Side-chain edits in a minibinder against acyl-CoA thioester hydrolase YbgC

The surface of YbgC covered by the binder comprised the N-terminal loop, the strand that follows it and neighbouring helical residues. The 67-residue minibinder lay against it with its first and third helices. All structures and binding outcomes described here were computed, not measured.

Target sequence: MSAMPEFEFIWQVRVYYEDTDAAGVVYYANYLKFMERARTEWLRALGVEQTALRDEMGVVFVVRHVTVDYLKPARFNDLLTVLTRIKRLGEARIRFAQTLQCDGVLATSEVEVVCVNALTFKPVRIPEHILQLLE

Starting binder: QSPKKYVALQRKVRKILKKNPEGFEEARKVIEEFAEEGGDDELDKLYAKSVARYVRKVERLRKKEQQ

In silico complex, binder last:
Amino acid sequence: MSAMPEFEFIWQVRVYYEDTDAAGVVYYANYLKFMERARTEWLRALGVEQTALRDEMGVVFVVRHVTVDYLKPARFNDLLTVLTRIKRLGEARIRFAQTLQCDGVLATSEVEVVCVNALTFKPVRIPEHILQLLE
Amino acid sequence: QSPKKYVALQRKVRKILKKNPEGFEEARKVIEEFAEEGGDDELDKLYAKSVARYVRKVERLRKKEQQ
Repeated sequence: MSAMPEFEFIWQVRVYYEDTDAAGVVYYANYLKFMERARTEWLRALGVEQTALRDEMGVVFVVRHVTVDYLKPARFNDLLTVLTRIKRLGEARIRFAQTLQCDGVLATSEVEVVCVNALTFKPVRIPEHILQLLE
Repeated sequence: QSPKKYVALQRKVRKILKKNPEGFEEARKVIEEFAEEGGDDELDKLYAKSVARYVRKVERLRKKEQQ
């Protein structure tokens, strides 16, 4: 059988003053925002429209679990590269592996999102057409 | 927009390598065409380099499978 490793998605984020604290470095919680933007833009590029999922199908993706290793600070005006890949694709869950880089690795993470009913927040199956776009 | 073109490139390369286990030259040609269309755009250059690294990785892994 021929190997077919997963592709990585690349997204870039410029650090603005609004992202930094008094020390001039990115406040650690804002790394989560950069990672979320990258996941959103990857889904958009794949053809997944999250507003349509919510408005037309009554489902949303929610973060259930995040682990992050913070290795180096990011600073005002850095151009960060966010690398995103799918580590596991389940029927209701997606586990992402993400890396933030700027002249080396700044942080690594794993993020598990779950497709849920928008009103009850109980897990539901990812719509089939969305699963096909993610494969 | 460049992200959609990048995903399209990835899908095209994946299709080539899935259909033909030794399709590395065909995959590289598609990447070169993408890079030519992007010209001097830095993001498109980054995307082309990323997919090229992917092709080298697949080639390396498949060579190990034959040994």

Each step modified the running best, initially the starting binder. Residues of YbgC are marked as the target's; all others belong to the binder.

Step 1 combined P3Y, V7E and R62Y. In helix 1, P3 had touched target F9 and W11, and V7 target F9, A45 and L46; in helix 3, R62 had touched target S2 and hydrogen-bonded to the target A3 backbone. Given these edits, binding was expected to be greatly diminished. The binder could not be placed reliably. A charge in the nonpolar setting of V7 may have contributed.

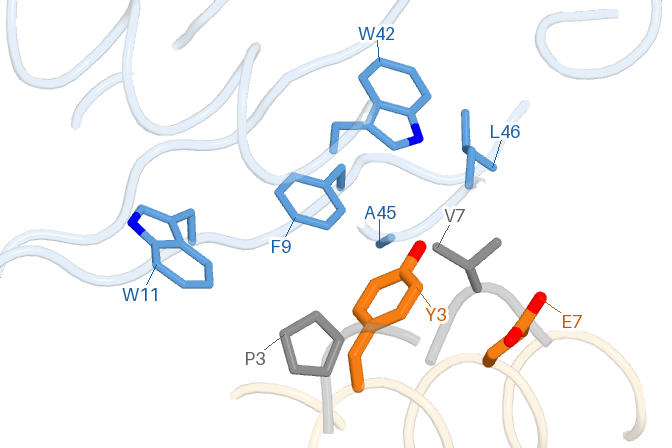
P3Y and V7E (old side chains gray, new orange) near target F9, W11, A45 and L46 (blue). The close-ups each come from a single predicted structure, whose polar contacts are dashed; the text counts only contacts that most of the models share.

Step 2 made R11W, V58H and E65R. R11 had hydrogen-bonded to the backbone of target L46 and L133, and E65 to that of target A3, while V58 rested on target P5. Versus the running best, this variant was probably a far weaker binder. W11 lay against target L133, H58 met target M4 and P5, and R65 had no lasting partner. The lost hydrogen bonds were a plausible cause.

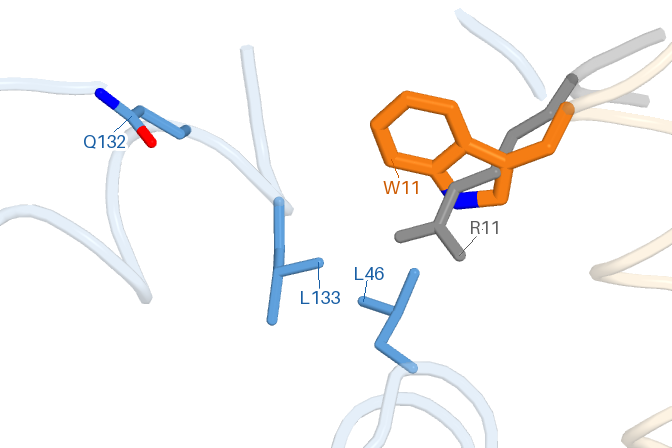
R11W beside target L46, Q132 and L133.

Step 3 paired L46F with Y54W. Binder L46 had contacted target I10, and Y54 had covered target P5 and F7, bonding to the proline's backbone. The pair was predicted to weaken binding severely. No dependable pose emerged, perhaps because one or both larger side chains did not fit.

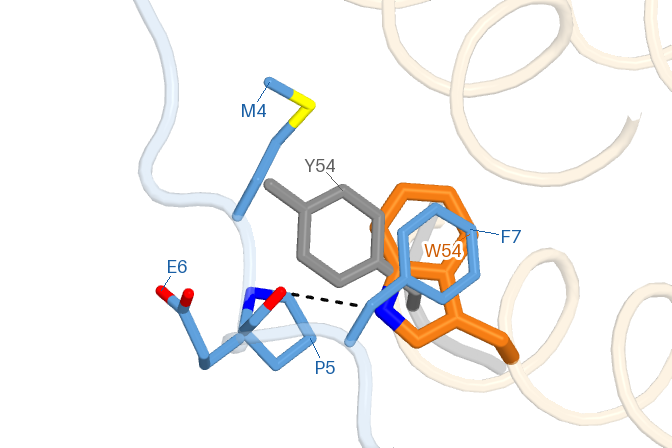
Y54W beside target M4, P5, E6 and F7.

Step 4 introduced S50A, L61H and R62K. S50 had grazed target I10, L61 had touched target A3 and P5, and R62 target S2 and A3. In predicted binding, this was a setback. H61 hydrogen-bonded to target S2, but K62 made no stable contact, and R14 and L17 left target M4, suggesting a looser hold on the loop.

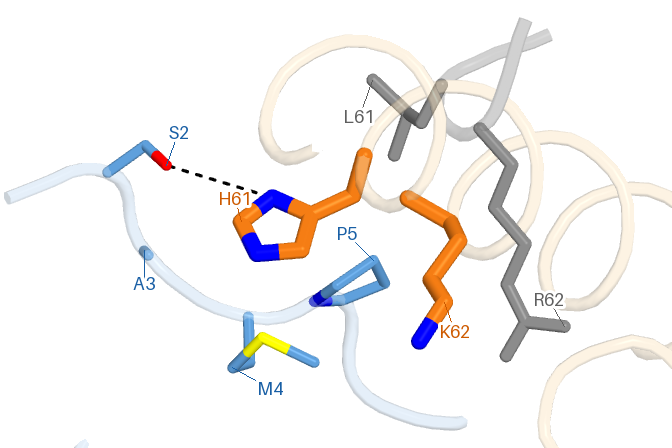
L61H and R62K beside target S2, A3, M4 and P5.

Step 5 tested P3A alone, where proline had contacted target F9 and W11. With this edit, the design was predicted to bind more readily, and it became the running best. Binder A3 retained only the contact with target F9. The contacts did not explain the gain, although alanine may have let the start of helix 1 settle more comfortably.

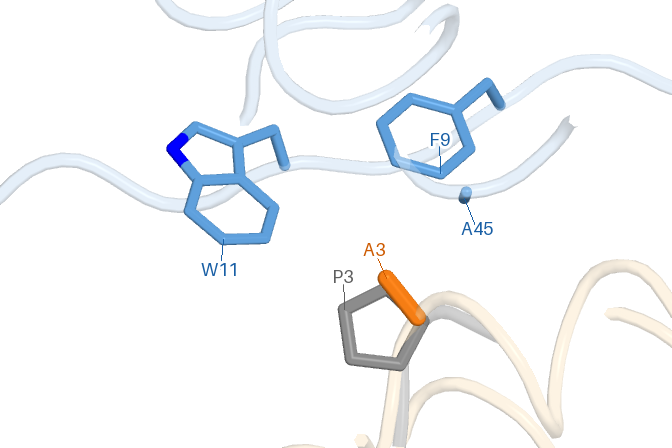
P3A beside target F9, W11 and A45.

Step 6, A3E, replaced that alanine against target F9. Given the glutamate, binding was expected to be diminished, so alanine stayed. E3 reached target F9 and W11, while Y47 lost its hydrogen bond to the target I10 backbone. A carboxylate probably suited this aromatic patch poorly.

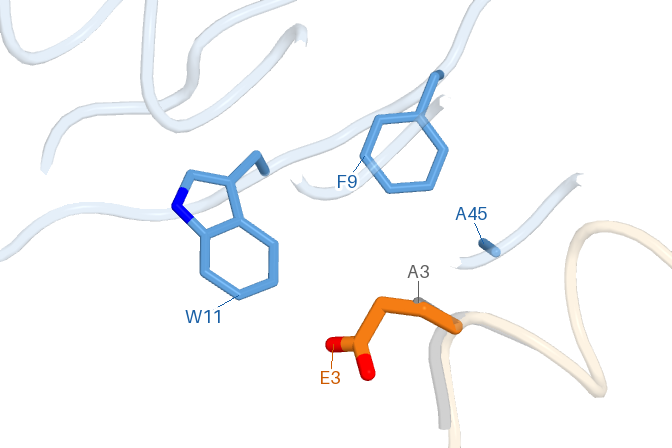
A3E beside target F9, W11 and A45.

Step 7 combined K18E and V58A. K18 had only brushed target M4, and V58 had rested on target P5. Against the running best, this variant was probably a much weaker binder. E18 had no steady partner and A58 still met target P5, but V13 and V51 both left target F7. Reduced cover of that ring may have mattered, though neither edit could be singled out.

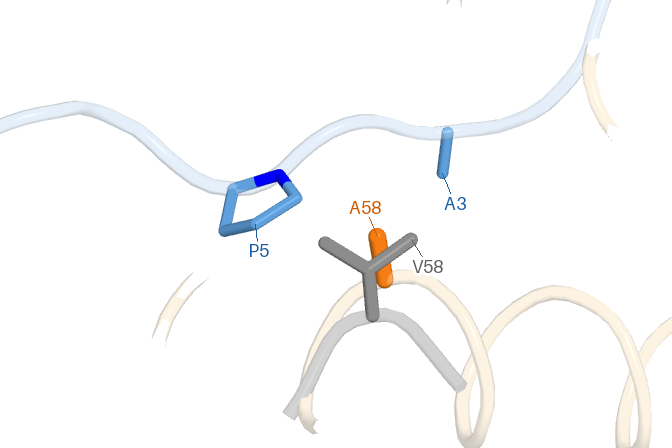
V58A beside target A3 and P5.

Step 8, Y54A, removed the ring that had lain over target P5 and F7, along with its backbone hydrogen bond. The edit had essentially no predicted effect on binding and was not kept. A54 still touched target F7, and L17 reached target P5, while Y6 lost its contacts with target E8, F9 and I10. Gains and losses apparently balanced.

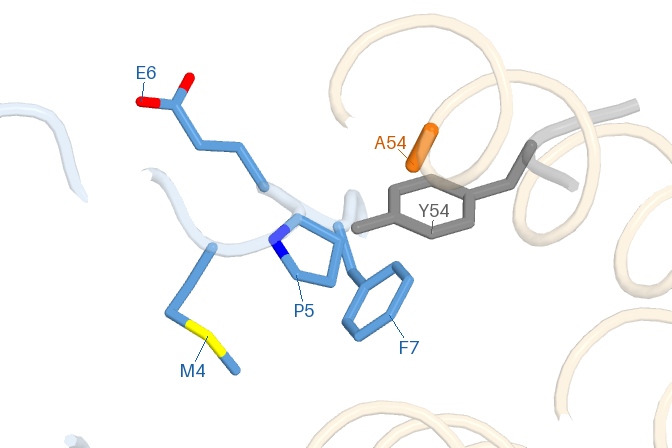
Y54A beside target M4, P5, E6 and F7.

Step 9 paired K18E, at the fringe of target M4, with Y47W, where tyrosine had packed against target I10 and bonded to its backbone. In modelled binding, the pair was an improvement, and both edits joined P3A in the running best. W47 kept both interactions and added target W11, while E18 settled against target M4. A larger ring that could still donate a hydrogen bond plausibly suited the strand, but its contribution was not isolated.

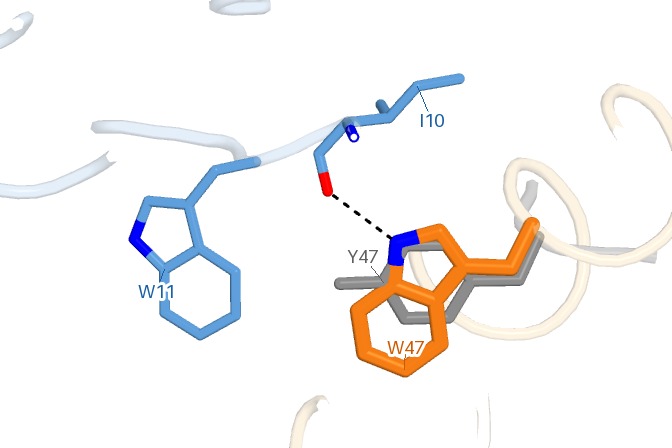
Y47W beside target I10 and W11.

Step 10 made Q10L, where glutamine had lain against target F7 and hydrogen-bonded to the target E8 backbone. With leucine, the design was predicted to bind far less readily. L10 preserved the packing but could not form the bond, and Y54 lost its own bond to target P5. This position appeared to need a polar partner for the target backbone.

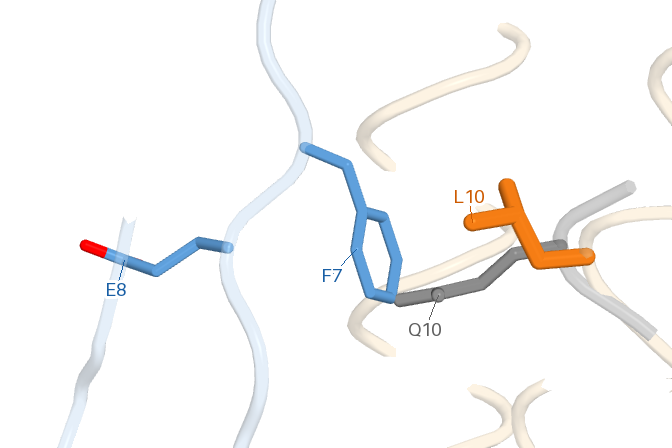
Q10L beside target F7 and E8.

Step 11 tested V58A alone; the valine by now touched target M4 and P5. Given this edit, binding was expected to be about unaltered, and valine stayed. A58 retained target P5, which apparently sufficed. Both edits of step 7 had thus been tolerated elsewhere, suggesting that the earlier loss depended on their combination or background.

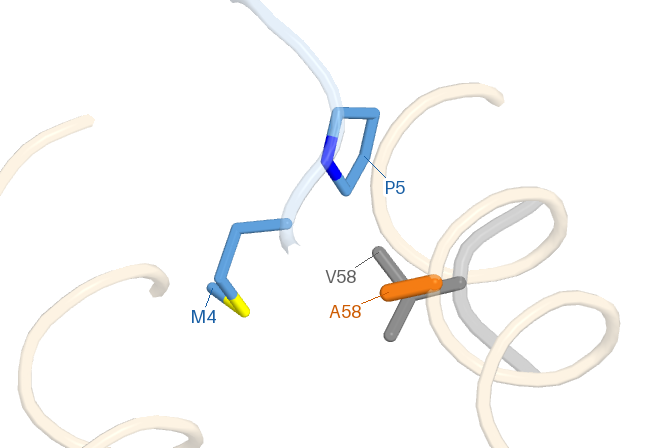
V58A beside target M4 and P5.

Step 12 combined Y54S, V58A and E65A. Y54 had spanned target M4 through F7, V58 had touched target M4 and P5, and E65 had bonded to the target S2 backbone. The variant was probably about as good a binder as the running best, and was not adopted. S54 touched target F7 and bonded to the target E6 backbone, A58 kept target P5, and A65 disengaged. Renewed packing of V13 and V51 against target F7 may have compensated.

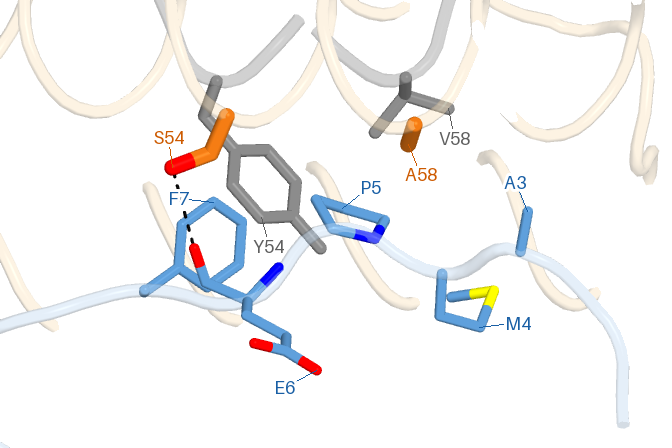
Y54S and V58A beside target M4, P5, E6 and F7.

Step 13 made S50M, where serine had skimmed target I10, and E65R, where glutamate had bonded to target S2. Together they were predicted to weaken binding greatly. M50 pressed against target I10, R65 found no regular partner, and R11 lost its bond to target L46. Since step 12 had tolerated losing the E65 bond, the added bulk or positive charge seemed a likelier cause.

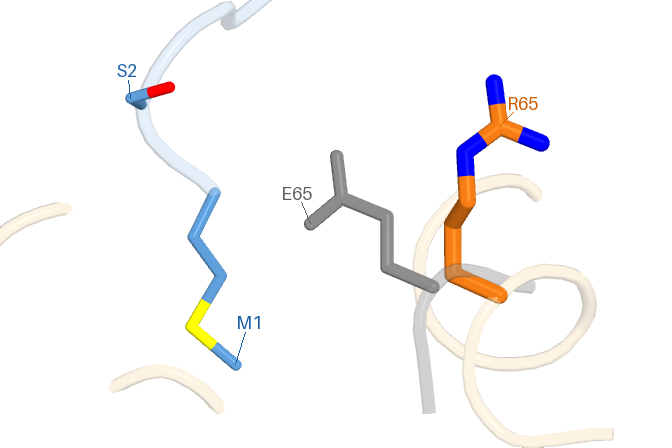
E65R beside target M1 and S2.

Step 14, Y6W, replaced a tyrosine that had touched target F9 and I10 and bonded to the target E8 backbone. In computed binding, it was a large move backward. W6 contacted target F7, E8, F9 and W42 but made no such bond, and R11 and Y54 each lost a backbone bond. The larger ring may have displaced the binder.

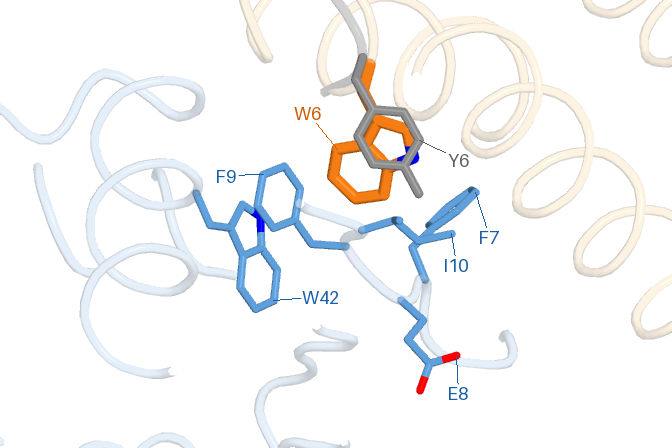
Y6W beside target F7, E8, F9, I10 and W42.

Step 15 introduced S50M beside target I10, with Y54I and V58Y at positions that had covered target M4 through F7. So edited, the design was expected to bind much less readily. M50 met target I10, I54 only target F7, and Y58 target M4 and P5. R11 again lost its bond to target L46. Crowding along helix 3 was possible, although S50M was never tested alone.

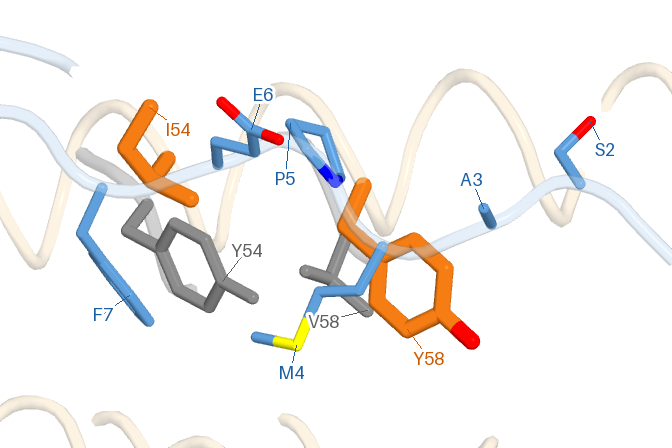
Y54I and V58Y beside target M4, P5, E6 and F7.

Step 16 combined F34Y, W47R and Y54A. F34, in helix 2, had made no persistent target contact; W47 had engaged target I10 and W11, and Y54 target M4 through F7. Given these edits, binding was expected to be improved, and all three were kept. Y34 stayed off the interface, R47 maintained the packing and backbone bond at target I10, and A54 touched target F7. V7, V13 and L17 gained target F9, F7 and P5, respectively. Helix 1 may have seated more closely, but no single edit could be credited.

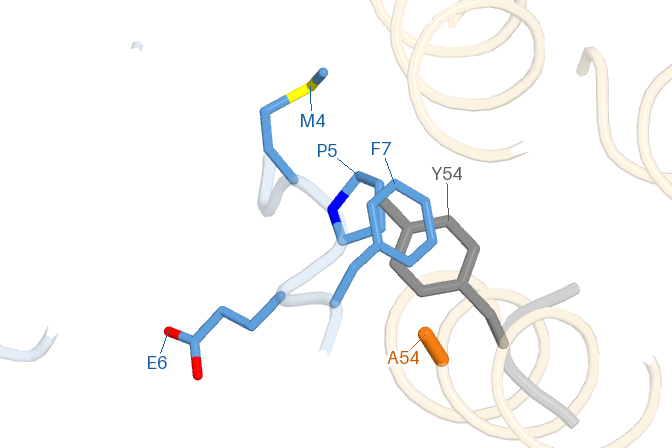
Y54A beside target M4, P5, E6 and F7.

This design was the best overall, with far better predicted binding than the start. Its net edits were P3A, K18E, F34Y, Y47R and Y54A.

Final binder: QSAKKYVALQRKVRKILEKNPEGFEEARKVIEEYAEEGGDDELDKLRAKSVARAVRKVERLRKKEQQ

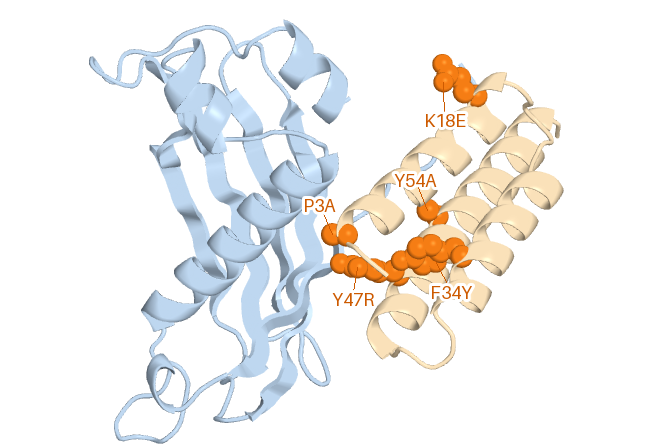
The final complex, with the target pale blue, the binder pale orange and side chains that differ from the start as orange spheres.

The predictions favored a binder that hydrogen-bonds to the target's backbone while covering the nonpolar side chains beside it. The bonds ran from Y6 and Q10 to target E8, from R11 to target L46 and L133, from R62 to target A3, and from position 47 to target I10, where tyrosine, tryptophan and arginine could each serve as donor. Nonpolar cover came from alanine at position 3 and V7 on target F9, from V13, V51 and A54 on target F7, and from L17, V58 and L61 along the target's N-terminal loop. Positions 54 and 58 could accept small side chains, depending on background. The predictions disfavored glutamate at 3, tryptophan at 6 and leucine at 10. Larger residues at 50 or 58 and arginine at 65 also accompanied large predicted losses, but were seen only alongside other edits.